# Side-chain substitutions in a minibinder against an Actinomycetes ATP-binding protein

The target was an ATP-binding protein from Actinomycetes, or possibly one domain of it.

Target sequence: MGVPAGLVVLVGPPASGKTSFVQALIARGQIDASAVVSSDEIRAELYGASPAEAESDAADSRIFEERDRRIVARLSIGRSAVAESTNVTPQARARLIAIARRFNTPVTMLRFDPDVTDLLQQHAERGRPDLTATDVRAYAAIMSRAAGADQLRAEGATGVHDVPGRRQAATPAEAAAHFSFA

Starting binder: MSEREREKEAEKERFIRHFGKKMFRKAKEKYDYHYEKSGDPEEAFHNVLKDLNPDSDRVEDFLRALIRYFSRFA

Backbone model:
Amino acid sequence: MGVPAGLVVLVGPPASGKTSFVQALIARGQIDASAVVSSDEIRAELYGASPAEAESDAADSRIFEERDRRIVARLSIGRSAVAESTNVTPQARARLIAIARRFNTPVTMLRFDPDVTDLLQQHAERGRPDLTATDVRAYAAIMSRAAGADQLRAEGATGVHDVPGRRQAATPAEAAAHFSFA
Amino acid sequence: MSEREREKEAEKERFIRHFGKKMFRKAKEKYDYHYEKSGDPEEAFHNVLKDLNPDSDRVEDFLRALIRYFSRFA
Repeated sequence: MGVPAGLVVLVGPPASGKTSFVQALIARGQIDASAVVSSDEIRAELYGASPAEAESDAADSRIFEERDRRIVARLSIGRSAVAESTNVTPQARARLIAIARRFNTPVTMLRFDPDVTDLLQQHAERGRPDLTATDVRAYAAIMSRAAGADQLRAEGATGVHDVPGRRQAATPAEAAAHFSFA
Repeated sequence: MSEREREKEAEKERFIRHFGKKMFRKAKEKYDYHYEKSGDPEEAFHNVLKDLNPDSDRVEDFLRALIRYFSRFA
């Protein structure tokens, strides 16, 4: 799969393999670490020492503003950006698509859609204390109802691809090898 | 009060702190309506999100707040 230079939007529930895939891309030299804009990493950078502040309205706005700033900075000089977040709602994706349109750059959506059994196993292995299995199921339900490939194309994605996972017996490195990044 | 009841109240208060009492009441009324109609909590949750249609700059945090209360305790 050829991914053109531009904005790459990862779409999937928590624990769906987005971070492992991105780490494999970096390890294989397919993208620079600086291309990745992770909402979880921004939250940790801004509020890791102050969890109570991380839960405020002001913190939420800062995280989105910082994400957008980092994406704009890369797209404005012709470099690709990878938006690492769940992005399971049309409204979240529309904000990212609008950024890419400002720079006349393609948007590639990469879908991470494991079956629920694999997803819950992956969640349990991750040991993320801020989310429960019930939370992860709820994200998966939204993914299923609001982030189908046809929906993503209709929203204006230039390319939409499913990233192979455990159902396809693919490791993160094997999944990364499936793609070439311009 | 049980640990579960304490957690439920804490998540309600967290939701209200972020989005206000009026929005919490509206979300709960919508959830109860859709759950009574479908009998399926996942369908109810999805329709609450659709009905409330939050702004794009708040939608990820609104979704997280809905999930933390309505998926866990509703």

All structures here were modeled, so every effect on binding is a prediction and not a measurement.

## 1. Position 59

Changing binder valine 59 to alanine gave a design that ranked far higher than the start and became the parent. Val59, in helix 4, had rested against target Thr89, Gln91 and Ala92. Alanine kept Gln91 and Ala92, while binder Asn53 settled against Gln91. The branched valine may have been too bulky for this spot.

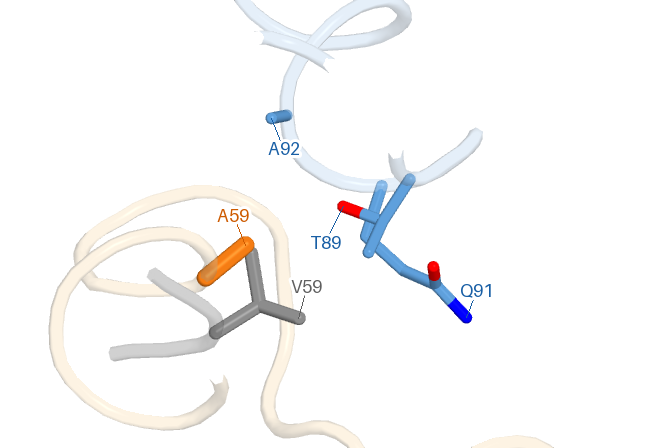
Valine 59 to alanine beside target Thr89, Gln91 and Ala92, with the old side chain gray, the new one orange and target residues blue. The close-ups each come from a single predicted structure, whose polar contacts are dashed; the text counts only contacts that most of the models share.

## 2. Position 61

With aspartate 61 to arginine, the design ranked lower and was dropped. In helix 4, Asp61 had formed a salt bridge with target Arg43 despite lying near the negative target Asp60. Arginine paired with target Asp57 instead, and binder His18 lost its hydrogen bonds to target Glu55 and Asp60. The new attraction apparently did not repay those losses.

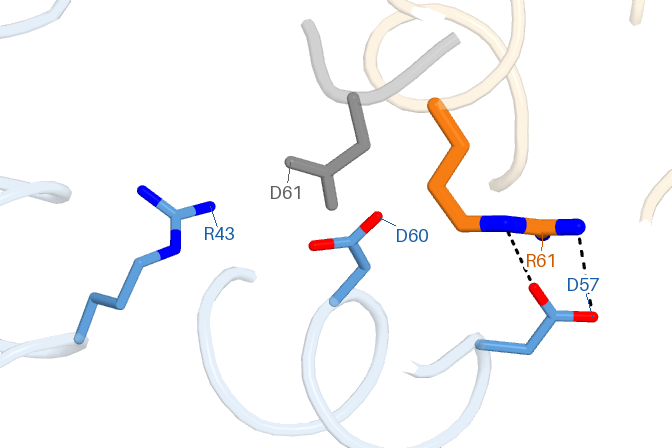
Aspartate 61 to arginine, with target Arg43, Asp57 and Asp60.

## 3. Position 59

Alanine 59 to glycine made binding more likely, by the model, and was carried forward. Packing against target Gln91 and Ala92 gave way to a backbone hydrogen bond with target Asp60, and binder His18 bonded to the backbone of target Ser56 and Asp57. Removing the side chain seems to have let the binder sit differently.

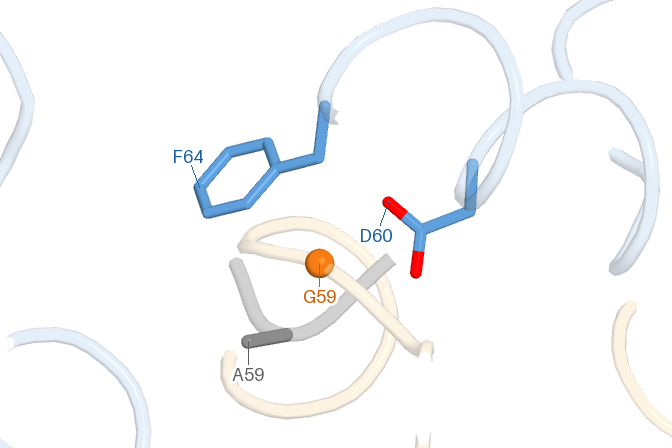
Alanine 59 to glycine near target Asp60 and Phe64, with the old binder overlaid on the new pose.

## 4. Position 57

Aspartate 57 to tyrosine left the ranking about level, so the parent stayed. This loop aspartate had only grazed target Ser61 and Arg95. Tyrosine lay against target Gln91, a contact that brought no clear benefit.

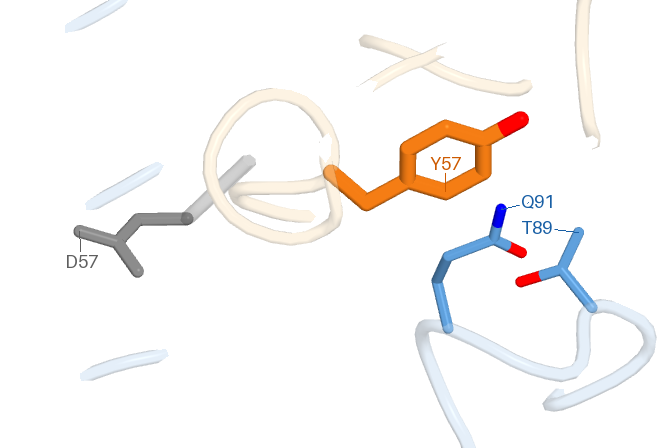
Aspartate 57 to tyrosine near target Thr89 and Gln91, with the old binder overlaid on the new pose.

## 5. Position 42

The variant with glutamate 42 to tryptophan ranked far lower and was discarded. Glu42, in helix 3, had made only light contact with target Ala141 and Arg145. The variant could not be placed reliably on the target, so crowding by the large indole ring is only a possible explanation.

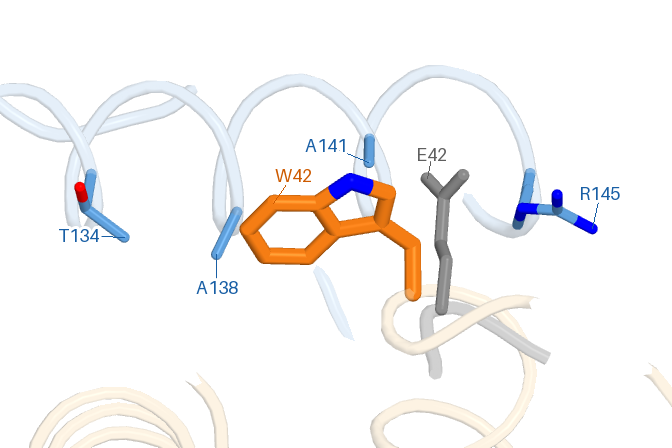
Glutamate 42 to tryptophan, with target Thr134, Ala138, Ala141 and Arg145.

## 6. Position 43

Glutamate 43 to lysine made the design much less likely to bind, by the model, and was rejected. Glu43 had linked helix 3 to target Arg145 through a salt bridge. No dependable pose emerged for the variant, but reversing the charge plausibly turned attraction into repulsion.

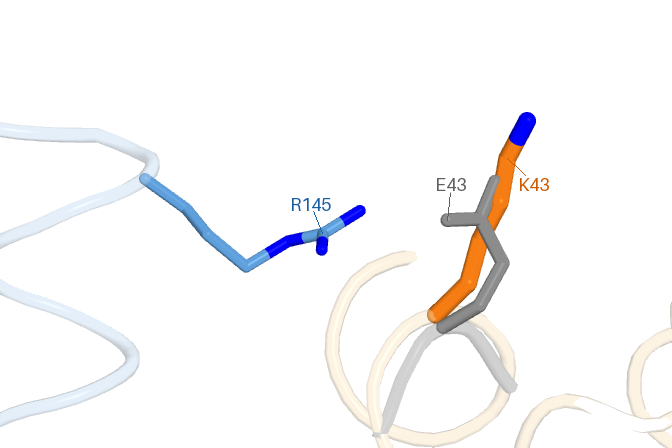
Glutamate 43 to lysine near target Arg145, with the variant overlaid on the parent's pose.

## 7. Position 60

After glutamate 60 to asparagine, the design ranked far below the parent, which was retained. From helix 4, Glu60 had hydrogen-bonded to target Ser39 and Thr86 and leaned on target Phe64. Asparagine bonded to target Ser39 and Ser85 but lost Thr86 and Phe64. Glutamate's reach, its charge or both probably mattered.

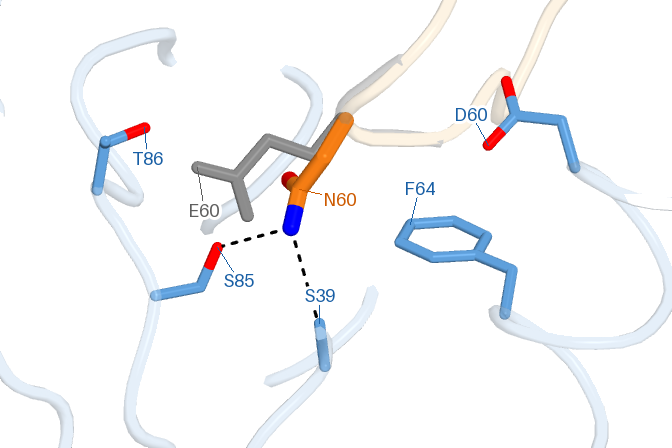
Glutamate 60 to asparagine, with target Ser39, Phe64, Ser85 and Thr86.

## 8. Positions 58, 59, 63 and 67

This step combined arginine 58 to lysine, glycine 59 to asparagine, leucine 63 to alanine and isoleucine 67 to histidine, and it ranked far lower. In the parent's helix 4, Arg58 paired with target Asp57, Gly59 bonded to target Asp60, Leu63 touched target Thr89, and Ile67 nestled among target Asp135, Ala138, Tyr139 and Ile142. Lost hydrophobic packing may have hurt, but the variant's placement was uncertain and no single substitution can be blamed. None was kept.

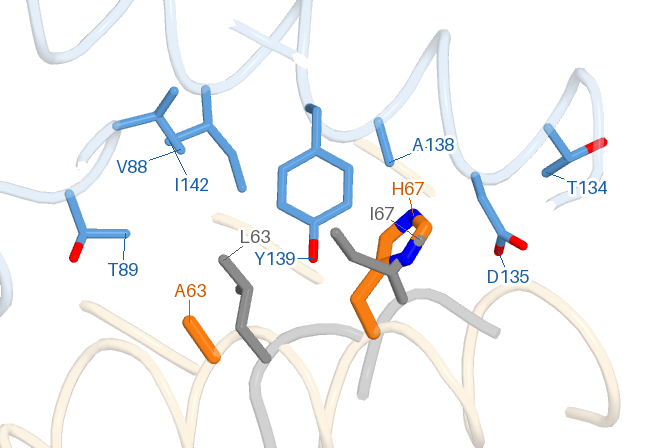
Isoleucine 67 to histidine and leucine 63 to alanine, with target Thr89, Ala138, Tyr139 and Ile142.

## 9. Positions 43, 60, 61 and 72

Together, glutamate 43 to serine, glutamate 60 to leucine, aspartate 61 to tyrosine and arginine 72 to threonine made binding far less likely, by the model. They removed the charges that had paired binder Glu43, Asp61 and Arg72 with target Arg145, Arg43 and Asp135, respectively, along with the hydrogen-bonding group of binder Glu60. Any of these losses could have contributed, and there was no trustworthy pose to inspect. The parent stood.

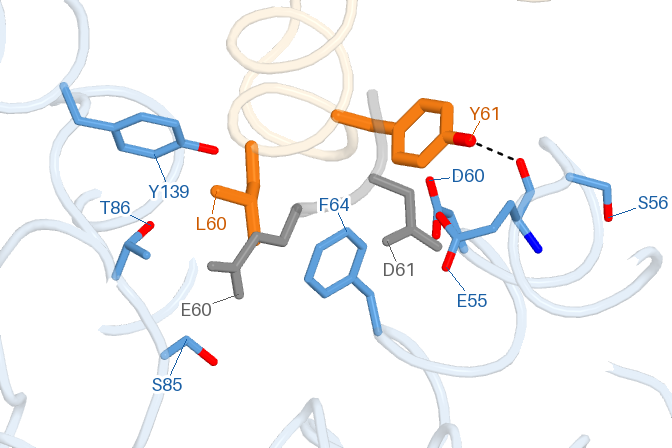
Glutamate 60 to leucine and aspartate 61 to tyrosine, with target Asp60, Phe64, Ser85 and Thr86.

## 10. Positions 49 and 61

Pairing leucine 49 to glutamate with aspartate 61 to phenylalanine sent the ranking far lower, and neither was kept. Leu49, in helix 3, had packed against target Ile142, whereas glutamate only brushed target Thr89 and Gln91. Phe61 met target Asp60 and Phe64 but gave up the salt bridge to target Arg43. Putting a charge at a hydrophobic position may have been costly, although the effects were not separated.

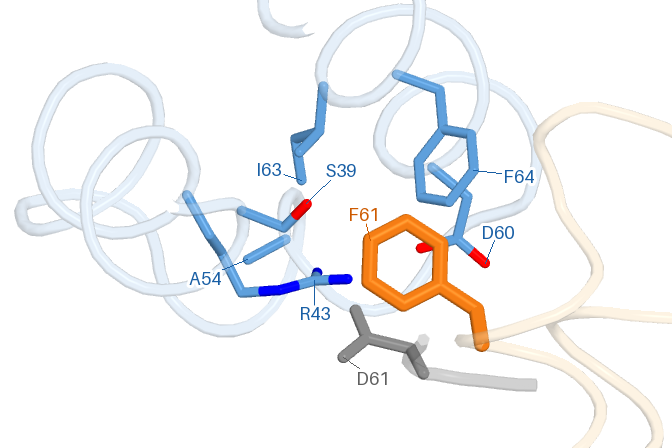
Aspartate 61 to phenylalanine, with target Arg43, Asp60, Ile63 and Phe64.

## 11. Position 46

Histidine 46 to glutamate ranked far lower and was set aside. His46, in helix 3, had lain against target Arg145. An acid might seem a natural partner for arginine, yet the variant had no reliable pose, suggesting that the ring supplied packing that a negative charge could not replace.

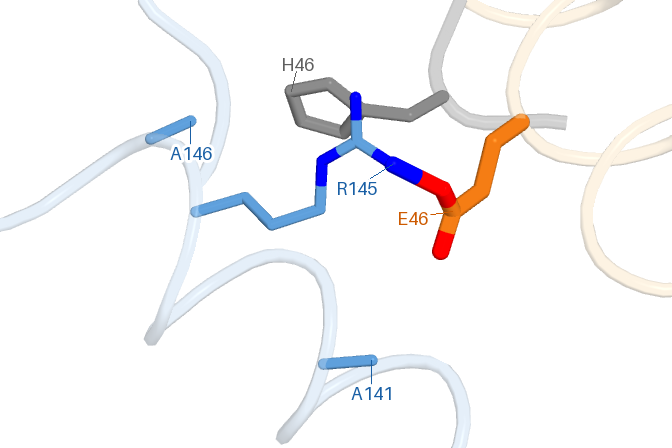
Histidine 46 to glutamate, with target Ala141, Arg145 and Ala146.

## 12. Position 25

By the model, arginine 25 to glutamate left the design about as likely to bind, and the parent remained. Neither side chain at this helix 2 position made lasting contact with the target, which probably explains why the charge reversal was tolerated.

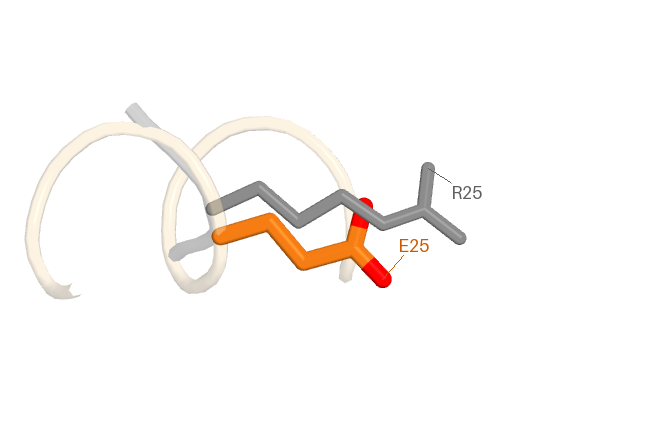
Arginine 25 to glutamate, with no target residue near enough to draw.

## 13. Positions 45, 57, 64 and 71

A design carrying phenylalanine 45 to isoleucine, aspartate 57 to tyrosine, arginine 64 to glutamate and serine 71 to valine ranked higher and became the parent. In helix 4, Arg64 had sat near the positive target Arg43 and Arg128. Glu64 formed a salt bridge with Arg128 and a hydrogen bond with target Tyr139, though it lay near target Asp130.

The other positions had scarcely touched the target. Now Ile45 packed against target Ile142, Val71 against target Ala138, and Tyr57 against target Ser61, Phe64 and Arg95. Better charge matching and fuller packing may both have helped, but the credit belongs to the group. Tyr57 alone had made little difference in step 4.

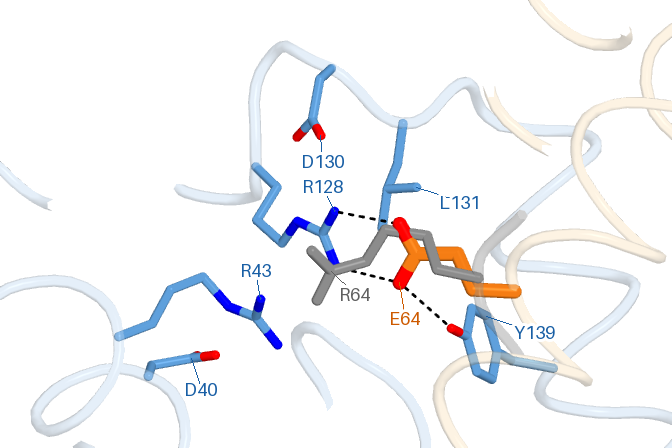
Arginine 64 to glutamate, with target Arg43, Arg128, Asp130 and Tyr139.

## 14. Positions 18, 55, 58 and 61

Histidine 18 to tyrosine, aspartate 55 to proline, arginine 58 to tyrosine and aspartate 61 to serine together ranked about even with the parent and were not adopted. Tyr18, in helix 1, preserved a hydrogen bond to target Asp60, and loop residue Pro55 had no persistent contact. Tyr58 traded salt bridges with target Asp57 and Asp60 for a hydrogen bond to Asp57. Ser61 lost target Arg43 but bonded to Asp60. Gains and losses may have canceled.

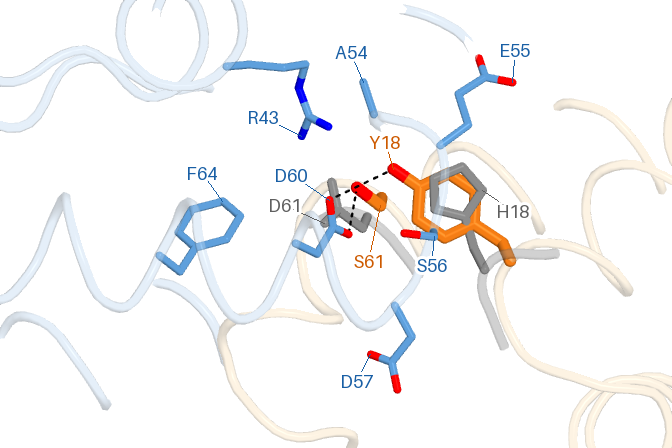
Histidine 18 to tyrosine and aspartate 61 to serine, with target Arg43, Glu55, Ser56 and Asp60.

## 15. Position 42

The ranking hardly moved with glutamate 42 to isoleucine, so glutamate stayed. Both side chains packed against target Ala138 and Ala141, and isoleucine also reached target Arg145. Although the parent had changed since step 5, this suggests that tryptophan's bulk had mattered more than the loss of charge.

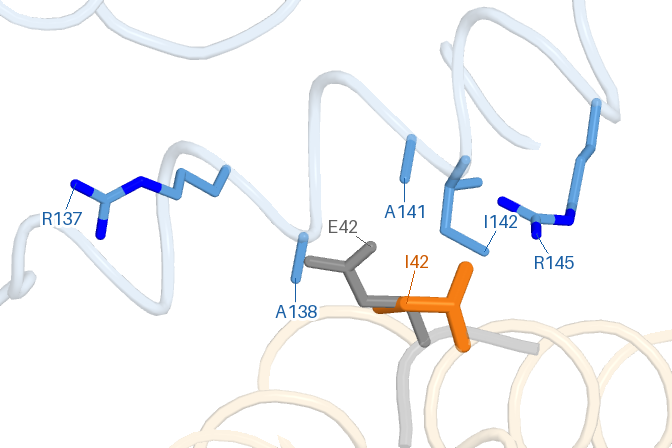
Glutamate 42 to isoleucine, with target Ala138, Ala141 and Arg145.

## 16. Positions 49, 56, 58 and 67

Combining leucine 49 to methionine, serine 56 to lysine, arginine 58 to lysine and isoleucine 67 to leucine made binding much less likely, by the model, and the set was dropped. In the parent, Leu49 touched target Thr89, Ser56 touched target Gln91, Arg58 paired with target Asp57 and Asp60, and Ile67 fitted against target Asp135, Ala138 and Tyr139. Most of these substitutions were conservative, yet no convincing pose was found, leaving the cause unresolved.

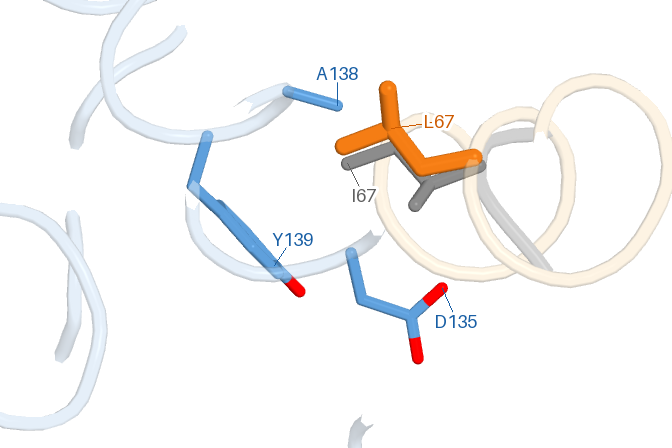
Isoleucine 67 to leucine near target Asp135, Ala138 and Tyr139, with the variant overlaid on the parent's pose.

## 17. Positions 59 and 61

With glycine 59 to alanine and aspartate 61 to serine, the design ranked higher, and both were carried forward. Alanine packed against target Thr89 and Gln91, which glycine had only skimmed. Serine gave up the salt bridge to target Arg43 but replaced a like-charge encounter with target Asp60 by a hydrogen bond. Neither substitution was tested alone in this parent. Since glycine had outranked alanine in step 3, the choice between them may depend on their neighbors.

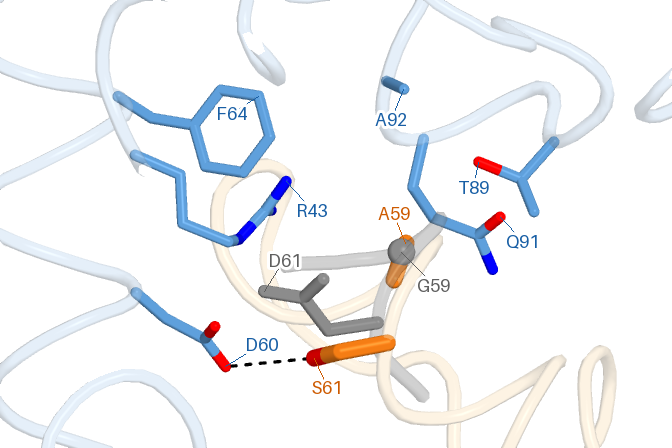
Glycine 59 to alanine and aspartate 61 to serine, with target Arg43, Asp60, Thr89 and Gln91.

## 18. Positions 18 and 60

Histidine 18 to tyrosine with glutamate 60 to threonine ranked about the same, and the parent was kept. Tyr18 still lay against target Glu55 and Ser56 but lacked histidine's hydrogen bonds. Glu60 had hydrogen-bonded along the target loop from Thr86 to Thr89, whereas threonine just grazed target Thr86 and Ala92. The contacts do not explain why this cost so little, given asparagine's result in step 7.

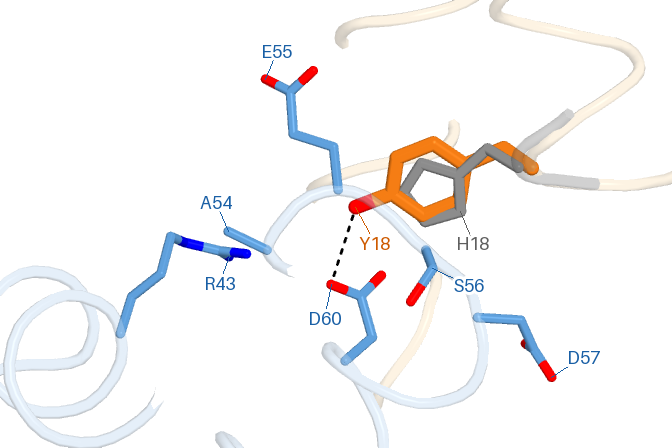
Histidine 18 to tyrosine, with target Glu55, Ser56, Asp57 and Asp60.

## The resulting design

The best design came from step 17 and ranked far higher than the start, with a confidently predicted interface. Its changed residues were Ile45, Tyr57, Ala59, Ser61, Glu64 and Val71.

Final binder: MSEREREKEAEKERFIRHFGKKMFRKAKEKYDYHYEKSGDPEEAIHNVLKDLNPDSYRAESFLEALIRYFVRFA

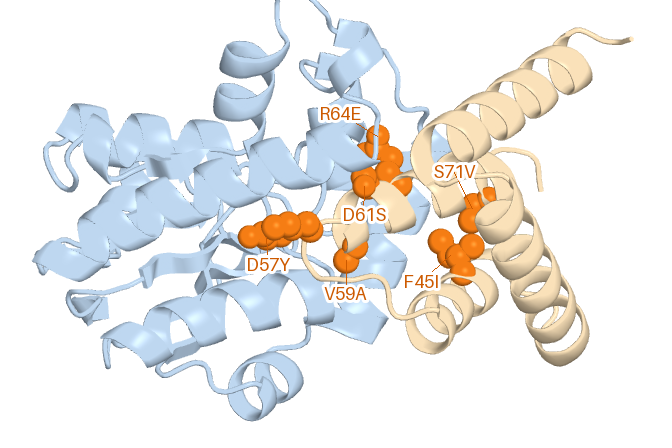
The whole final complex, with the target pale blue, the binder pale orange and side chains that differ from the start as orange spheres.

## What this target wants from a binder

The predictions favor hydrophobic side chains at binder positions 45, 49, 63, 67 and 71, covering target Thr89, Ala138, Tyr139 and Ile142, though this evidence came from grouped substitutions. Single substitutions support glycine or alanine at position 59, and Glu43 and His46 facing target Arg145.

Around that patch, the predictions favor complementary charges: binder Arg58 opposite target Asp57, Glu64 opposite target Arg128, and Arg72 opposite target Asp135. A small polar residue at binder position 61 appears to suit target Asp60. Binder Glu60 suits the target's Thr86 loop, although threonine was tolerated in one combination.

By the model, the binder should avoid tryptophan at 42, lysine at 43, glutamate at 46, valine at 59, asparagine at 60 and arginine at 61. Even conservative substitutions deserve caution when several are made at the interface together.